The target is a DUF3630 domain-containing protein from Pseudoalteromonas phenolica.

Target sequence: MTQITFNTEFKFLQIAPDFFPEADEFSFWGQIFLNHNTISILETSEGADRHQIRFCWQGQNFNLNFEHYSDSLWISSEGIEAELLLEPLQLFLLSTFS

Starting nanobody, numbered sequentially along the chain: QVKLEESGGGSVQAGGSLRLSCAASGHIFSNYIMGWFRQVPGKEREGVARILVGGGITWYADSVRDRFTISQDNAKNTVYLQMNSLKLEDTAIYYCTLGNLGGRYTSYTPDVWGQGTQVTVSS

Structure prediction before any mutation:
Amino acid sequence: MTQITFNTEFKFLQIAPDFFPEADEFSFWGQIFLNHNTISILETSEGADRHQIRFCWQGQNFNLNFEHYSDSLWISSEGIEAELLLEPLQLFLLSTFS
Amino acid sequence: QVKLEESGGGSVQAGGSLRLSCAASGHIFSNYIMGWFRQVPGKEREGVARILVGGGITWYADSVRDRFTISQDNAKNTVYLQMNSLKLEDTAIYYCTLGNLGGRYTSYTPDVWGQGTQVTVSS
Repeated sequence: MTQITFNTEFKFLQIAPDFFPEADEFSFWGQIFLNHNTISILETSEGADRHQIRFCWQGQNFNLNFEHYSDSLWISSEGIEAELLLEPLQLFLLSTFS
Repeated sequence: QVKLEESGGGSVQAGGSLRLSCAASGHIFSNYIMGWFRQVPGKEREGVARILVGGGITWYADSVRDRFTISQDNAKNTVYLQMNSLKLEDTAIYYCTLGNLGGRYTSYTPDVWGQGTQVTVSS
């Protein structure tokens, strides 16, 4: 079961899936993870070490990030208004796991 | 349980096209992944393409990207693999697969496998 933890000090959502995607499968996994009626995927970006999916929820923009070397998955917010929505977003995402 | 029925395999010359079909029957719930694996004798099975049925999200192995297209029939539990610009190295047994959408993707261990259909590409 995927765990989502709100880091209150640095203001991001840490994501710990049961199984981390490989670098070439992150986009497939991330789009399925974000596949909800109220989330709009805006763009994807692939670098050597970091992959991102930019998305919109409740009128604010966020990034789902993956770094292959550290097996790190997290959601960061774009700006202070989005930051205030991180905890609501955590609760929303957890409520859709079933 | 769930049963997968494949069709469309056969022989074709390099540069040609084939279309594989896979119909799923039985008790299938929403949010499942269908896809194709292939196996060359003596080698490990490898993923070829996947689709989130109903959601339209797709994945392709790098070796087939831009040549193969996976698609679905919305009214039926059927997926298709359109294989264009076929190469000798595409010769393999192609297996249709079905897996559950959970907290993780199921590409490593699909729950259901078809019987396989031979695709042979000749020069």

All structures and changes in binding described here are computational predictions, not experimental observations.

The first mutant carries I57T in CDR2 of the binder, where the isoleucine lies against the target's F28, Q31, I32 and N35. It scores far below the starting design, which remains the reference, the best design so far. No reliable binding pose emerges. Threonine keeps the branched shape but is shorter and more polar, so it probably covers this partly hydrophobic patch poorly.

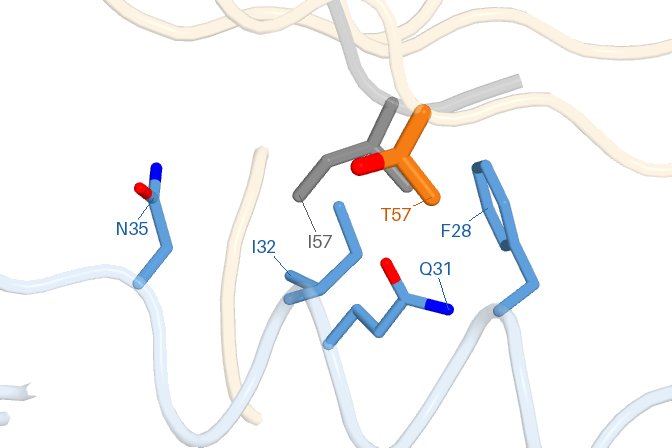
I57T, with the old side chain in gray, the new one in orange and target residues F28, Q31, I32 and N35 in blue. Here and below, any dashes link polar atoms that lie close in one sampled model; a bond that most other predictions lack is treated as absent in the text.

Y105H and Y108F change two CDR3 tyrosines, of which Y105 rests on target W29 and Y108 has no consistent partner. The mutant scores above the reference, and both edits are carried forward. The pose shifts: F108 settles against target E25, F28 and W29, binder S107 reaches target F19, and H105 makes no lasting contact. A ring without a hydroxyl may be easier to bury beside the target's aromatics, although neither edit is tested alone.

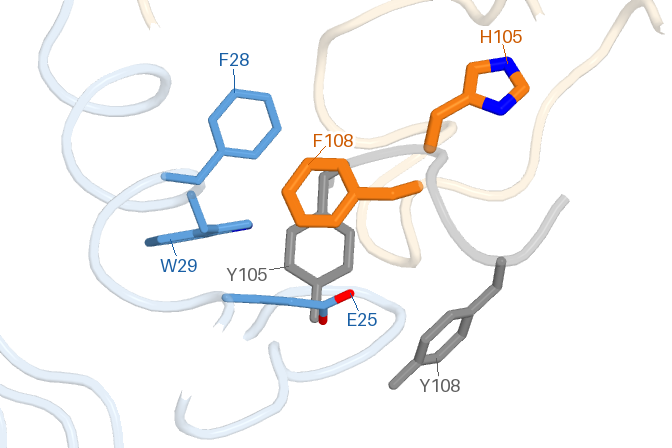
Y105H and Y108F near target E25, F28 and W29, with the old binder overlaid on the new pose.

L52I and G103S alter a leucine that meets target I32 and a glycine that grazes target T2. Together they are expected to reduce affinity greatly and are discarded. The binder cannot be placed with confidence, so contacts offer no explanation. Earlier branching at 52 or reduced backbone freedom at 103 could be responsible.

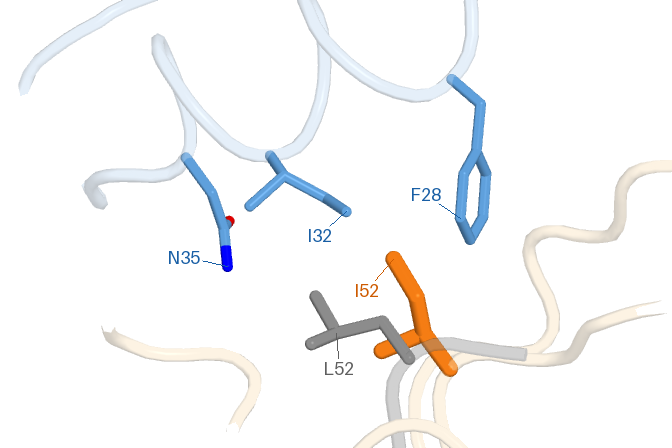
L52I beside target F28, I32 and N35.

The next mutant combines R50Y, L52M, L101R and G103E. In the reference, R50 forms a salt bridge with target E25 and leans on F28, L52 and more lightly L101 touch target I32, and G103 brushes target T2. The combination scores far below the reference and has no dependable pose. Losing the salt bridge is one plausible cause, and adding charges to CDR3 near nonpolar surface is another.

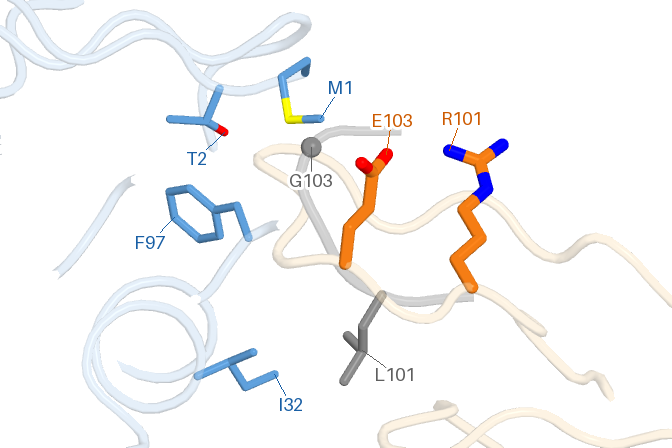
G103E and L101R, overlaid on the earlier pose, with target M1, T2, I32 and F97.

R50V and W59F replace that same arginine and a tryptophan that hydrogen-bonds to the backbone of target D24 while covering E25 and F28. A large reduction in affinity is expected, and the binding geometry is uncertain. Valine cannot pair with a carboxylate and phenylalanine lacks the indole NH, so the loss of either polar anchor may contribute.

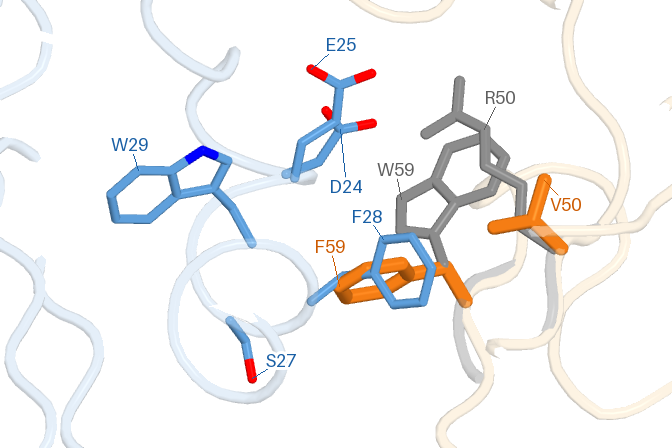
W59F and R50V, overlaid on the earlier pose, with target D24, E25, S27, F28 and W29.

T106I changes a CDR3 threonine that sits against target P17 and F19. This edit is expected to enhance affinity, and the mutant becomes the reference. I106 lies instead on W29, I32 and F33 of the target helix, which probably rewards a larger, wholly nonpolar side chain. Elsewhere, binder I33 gains contact with target I32, binder W59 packs against target D24, and binder H105 hydrogen-bonds to target D18.

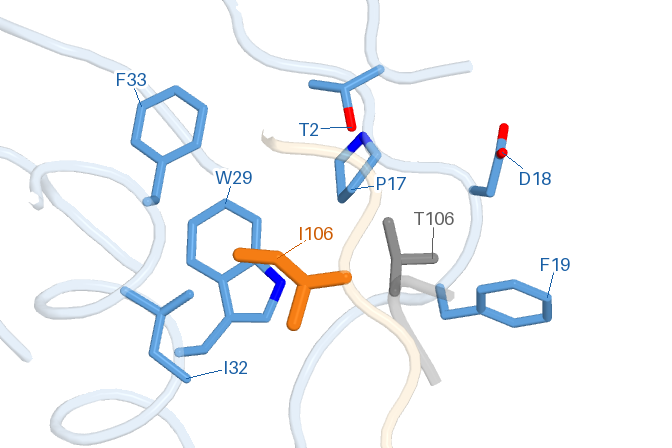
T106I among target P17, F19, W29, I32 and F33.

I33K, R50S, I57L and L101T arrive together. I33, in CDR1, covers target F28 and I32, R50 pairs with target E25, I57 spans the patch from target F28 to N35, and L101 skims target I32. The mutant scores far below the reference, with no well-defined pose. The cause cannot be assigned, though removing a salt bridge and placing lysine against hydrophobic residues are both likely to be costly.

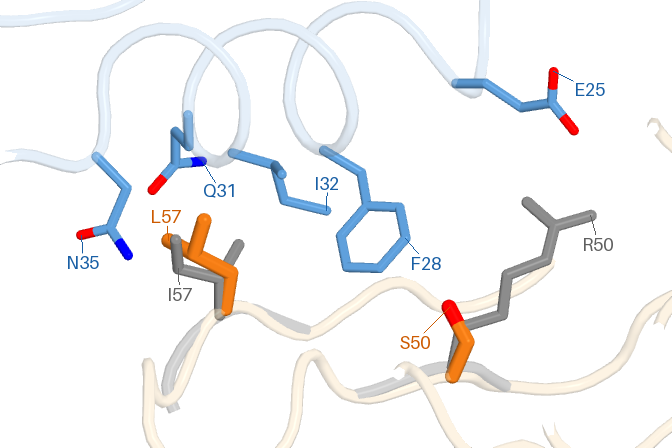
I57L and R50S, overlaid on the earlier pose, with target E25, F28, Q31, I32 and N35.

I33M and R50G again alter the isoleucine over target F28 and I32 and the arginine paired with target E25. Affinity is expected to fall sharply, so the reference stands. No convincing complex is predicted. Methionine preserves hydrophobic character whereas glycine removes the whole side chain, which casts suspicion on R50G without isolating it.

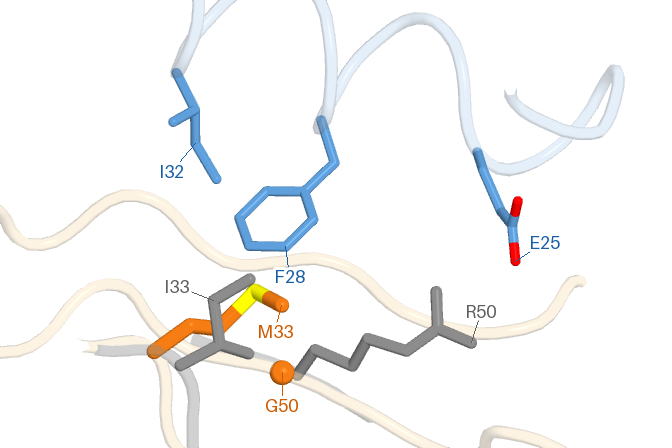
I33M and R50G beside target E25, F28 and I32.

L101I and R104G both lie in CDR3. L101 only grazes target I32, but R104 rests on target F33 and F97 and hydrogen-bonds to target T2, the T96 side chain and the backbones of F33, L93 and T96. The mutant scores above the reference and replaces it. I101 remains peripheral, while G104 bonds through its backbone to target T2. Binder I106 gains a backbone hydrogen bond to target W29, and F108 reaches target F19, although H105 and W59 lose some packing. Glycine may let the loop settle more comfortably, and the arginine's bonds may scarcely have repaid the cost of desolvating it, but the two edits are not separated.

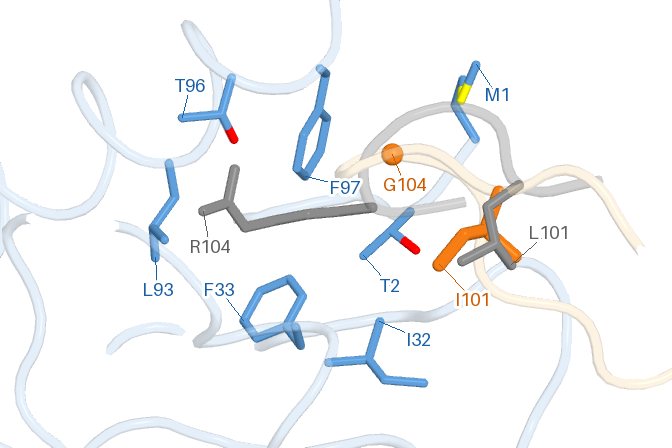
R104G and L101I with target T2, I32, F33, L93, T96 and F97.

L52F and H105Y replace the leucine on target I32 and the histidine hydrogen-bonded to target D18. This mutant scores about level with the reference and is not kept. F52 still meets I32, and Y105 lies on target F19 instead of D18. The I106 backbone bond and the contact of F108 with target F19 disappear, so gains and losses may cancel.

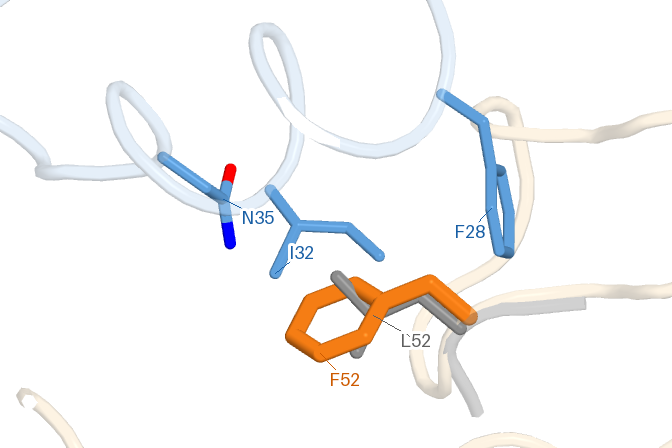
L52F beside target F28, I32 and N35.

L52F and H105Y are next combined with G102S and G103I. Of the two glycines, G102 has no regular contact and G103 only skirts target F33, T96 and F97. The set is expected to enhance affinity, and all four edits enter the reference. I103 nestles among target I32, F33, H36 and F97, while S102 just reaches F97. F52 stays on target I32, and Y105 covers target D18 and F19. Because the other pair was neutral alone, the gain probably depends on the glycine replacements, with burial of I103 a plausible but unisolated cause.

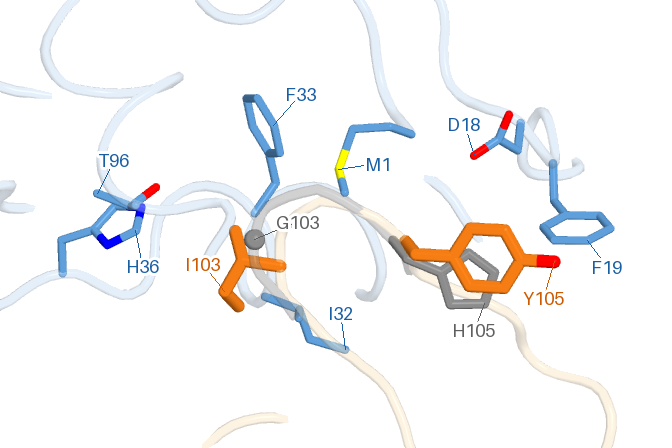
G103I and H105Y with target D18, F19, I32, F33 and H36.

Y105F removes only the hydroxyl from the tyrosine lying on target D18 and F19. The mutant scores far below the reference, and its pose becomes uncertain. Since histidine is also tolerated here, a ring bearing a polar group may suit the neighborhood of D18. The reference shows no hydrogen bond from this hydroxyl, however, so the contacts do not explain so large an effect.

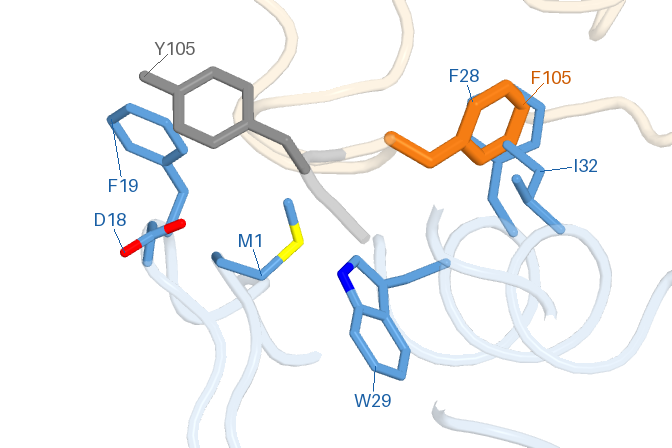
Y105F, overlaid on the earlier pose, with target M1, D18, F19, F28, W29 and I32.

R50Y and F52Y put tyrosines in place of the arginine bridging to target E25 and the phenylalanine on target I32. They are expected to reduce affinity substantially. Y50 hydrogen-bonds to E25 and Y52 retains I32, but in CDR3, I103 leaves target I32 and G104 loses its bond to the backbone of target T2. A neutral hydrogen bond may be a poor substitute for a charge pair, though the hydroxyl at 52 could also matter.

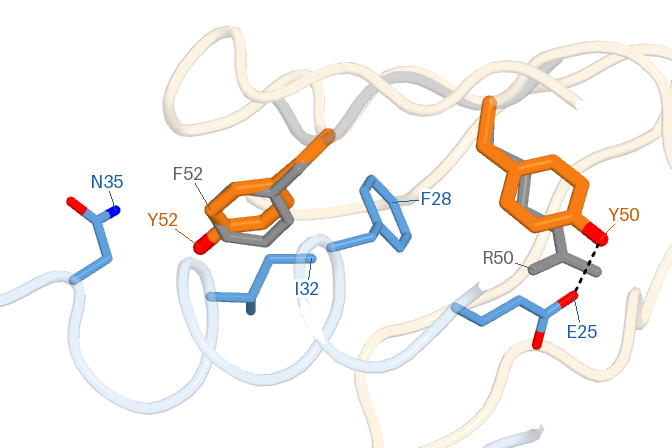
R50Y and F52Y beside target E25, F28, I32 and N35.

W59K exchanges the tryptophan that covers target D24, E25 and F28 and bonds to the D24 backbone. It scores far below the reference. Lysine keeps that hydrogen bond and still touches E25 and F28, but no longer packs against D24. A positive charge might seem suited to these acidic residues, yet the broad, rigid indole apparently offers more than a flexible chain can.

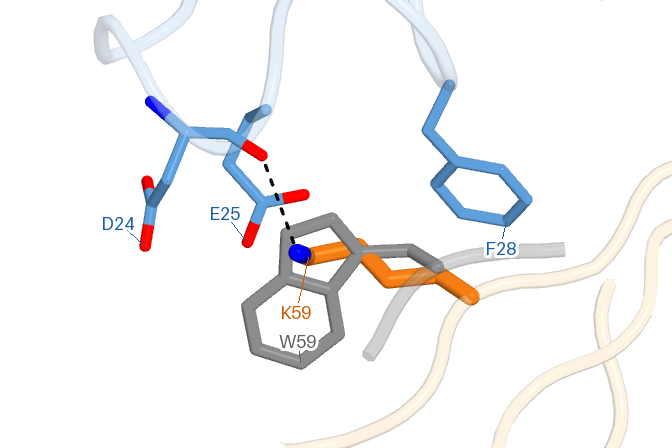
W59K against target D24, E25 and F28.

R50K and S107G change the partner of target E25 and a serine resting on target F19. A steep drop in affinity is predicted. K50 preserves the salt bridge, but G107 leaves F19, Y105 loses target D18, and G104 loses its bond to the backbone of target T2. Keeping the charge pair is thus insufficient here; arginine's shape, serine's restraint of the loop, or both may be needed.

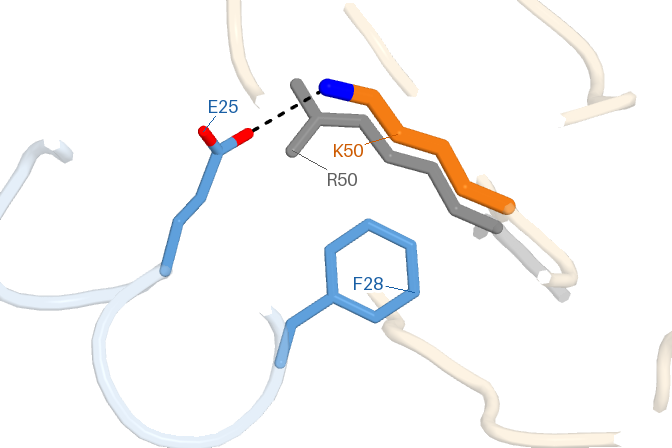
R50K beside target E25 and F28.

G104A adds a methyl group to the glycine whose backbone bonds to target T2. Predicted affinity is essentially unchanged, and the reference keeps glycine. Alanine preserves the bonding and adds contact with target M1 and F97, suggesting that the backbone does the useful work at this position.

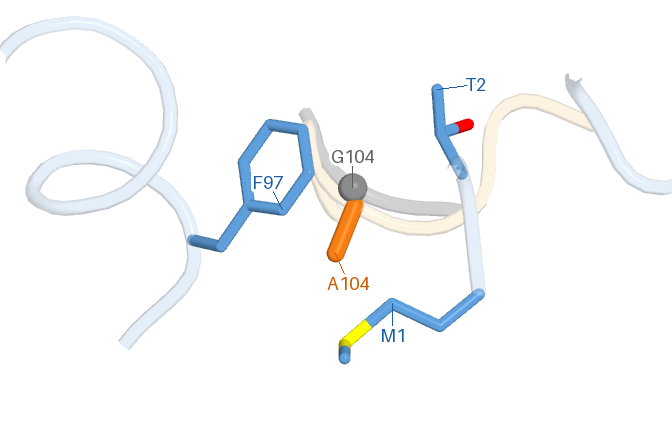
G104A with target M1, T2 and F97.

Y105V and F108W shrink the residue on target D18 and F19 and enlarge the one on target E25, F28 and W29. The pair scores far below the reference. V105 hardly reaches the target, while W108 spreads onto target F19, F20 and P21 and gives up F28. Binder I33 and I103 both lose target I32. The larger ring may disturb the fit along the helix, although losing tyrosine 105 could suffice.

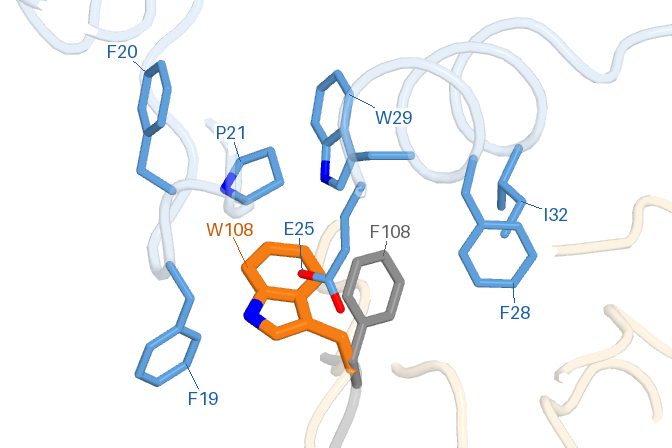
F108W among target F19, F20, P21, E25, F28 and W29.

W59V and F108N replace two aromatic residues that share target E25 and F28 as partners. They are expected to reduce affinity severely, and no trustworthy pose results. Both substitutes are smaller and asparagine is polar, so the surface around target F28 probably loses much of its cover.

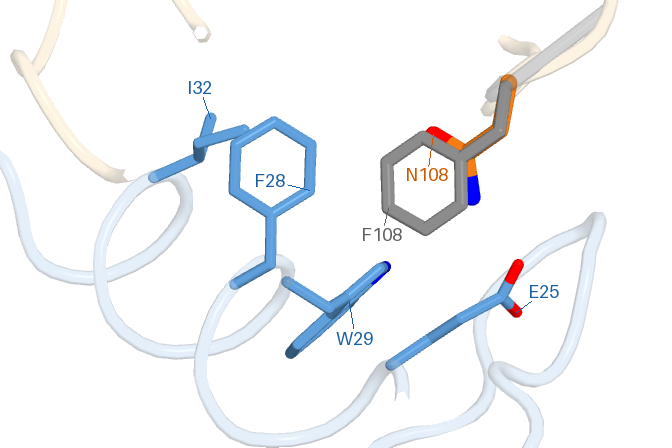
F108N, overlaid on the earlier pose, with target E25, F28, W29 and I32.

F52H, I103T, Y105F and I106P alter the tyrosine on target D18 and F19 along with the nonpolar residues at 52, 103 and 106 that surround target I32. The mutant scores far below the reference. In a shifted pose, H52 retains I32, T103 moves to target M1, and P106 keeps only target W29. F105 lodges among target P17, P21, W29, G30, F33 and L73, and G104 releases target T2. The newly buried ring apparently cannot compensate for the lost isoleucine packing, though no single edit can be blamed.

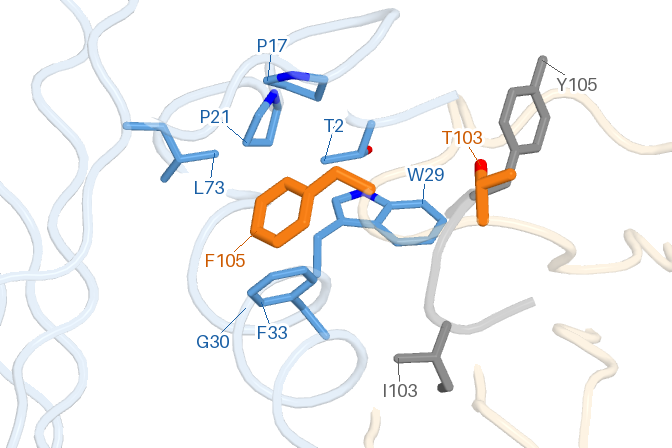
Y105F and I103T near target T2, P17, P21, W29, F33 and L73, with the old binder overlaid on the new pose.

The best design overall carries L52F, L101I, G102S, G103I, R104G, T106I and Y108F, with position 105 restored to tyrosine. It scores far above the starting nanobody, and its interface is predicted with confidence.

Final sequence: QVKLEESGGGSVQAGGSLRLSCAASGHIFSNYIMGWFRQVPGKEREGVARIFVGGGITWYADSVRDRFTISQDNAKNTVYLQMNSLKLEDTAIYYCTLGNISIGYISFTPDVWGQGTQVTVSS

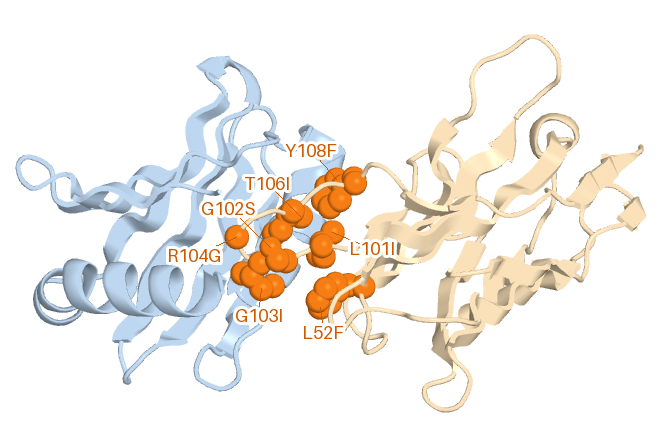
The whole final complex, with the target in pale blue, the binder in pale orange and side chains that differ from the start as orange spheres.

The predictions favor a binder that covers the hydrophobic helical face formed by target F28, W29, I32 and F33. Isoleucines at binder positions 33, 57, 103 and 106 and phenylalanine at 108 supply that cover, assisted by leucine or phenylalanine at 52. The clearest evidence comes from 57 and 106, where single edits place isoleucine above threonine. At the target's acidic edge, the preferred binder residues are R50, paired with target E25, and W59, which combines broad packing with a bond to the backbone of target D24. In CDR3, glycine or alanine suits 104, whose backbone bonds to target T2, and tyrosine or histidine suits 105, beside target D18.

The predictions disfavor smaller or more polar residues over the hydrophobic face, lysine at 59 and phenylalanine at 105. Every mutant that replaces R50 or F108 also scores far lower, although each carries other edits. Extra contacts alone do not ensure better predicted affinity: the favored designs add nonpolar packing on the helix while leaving its polar anchors in place.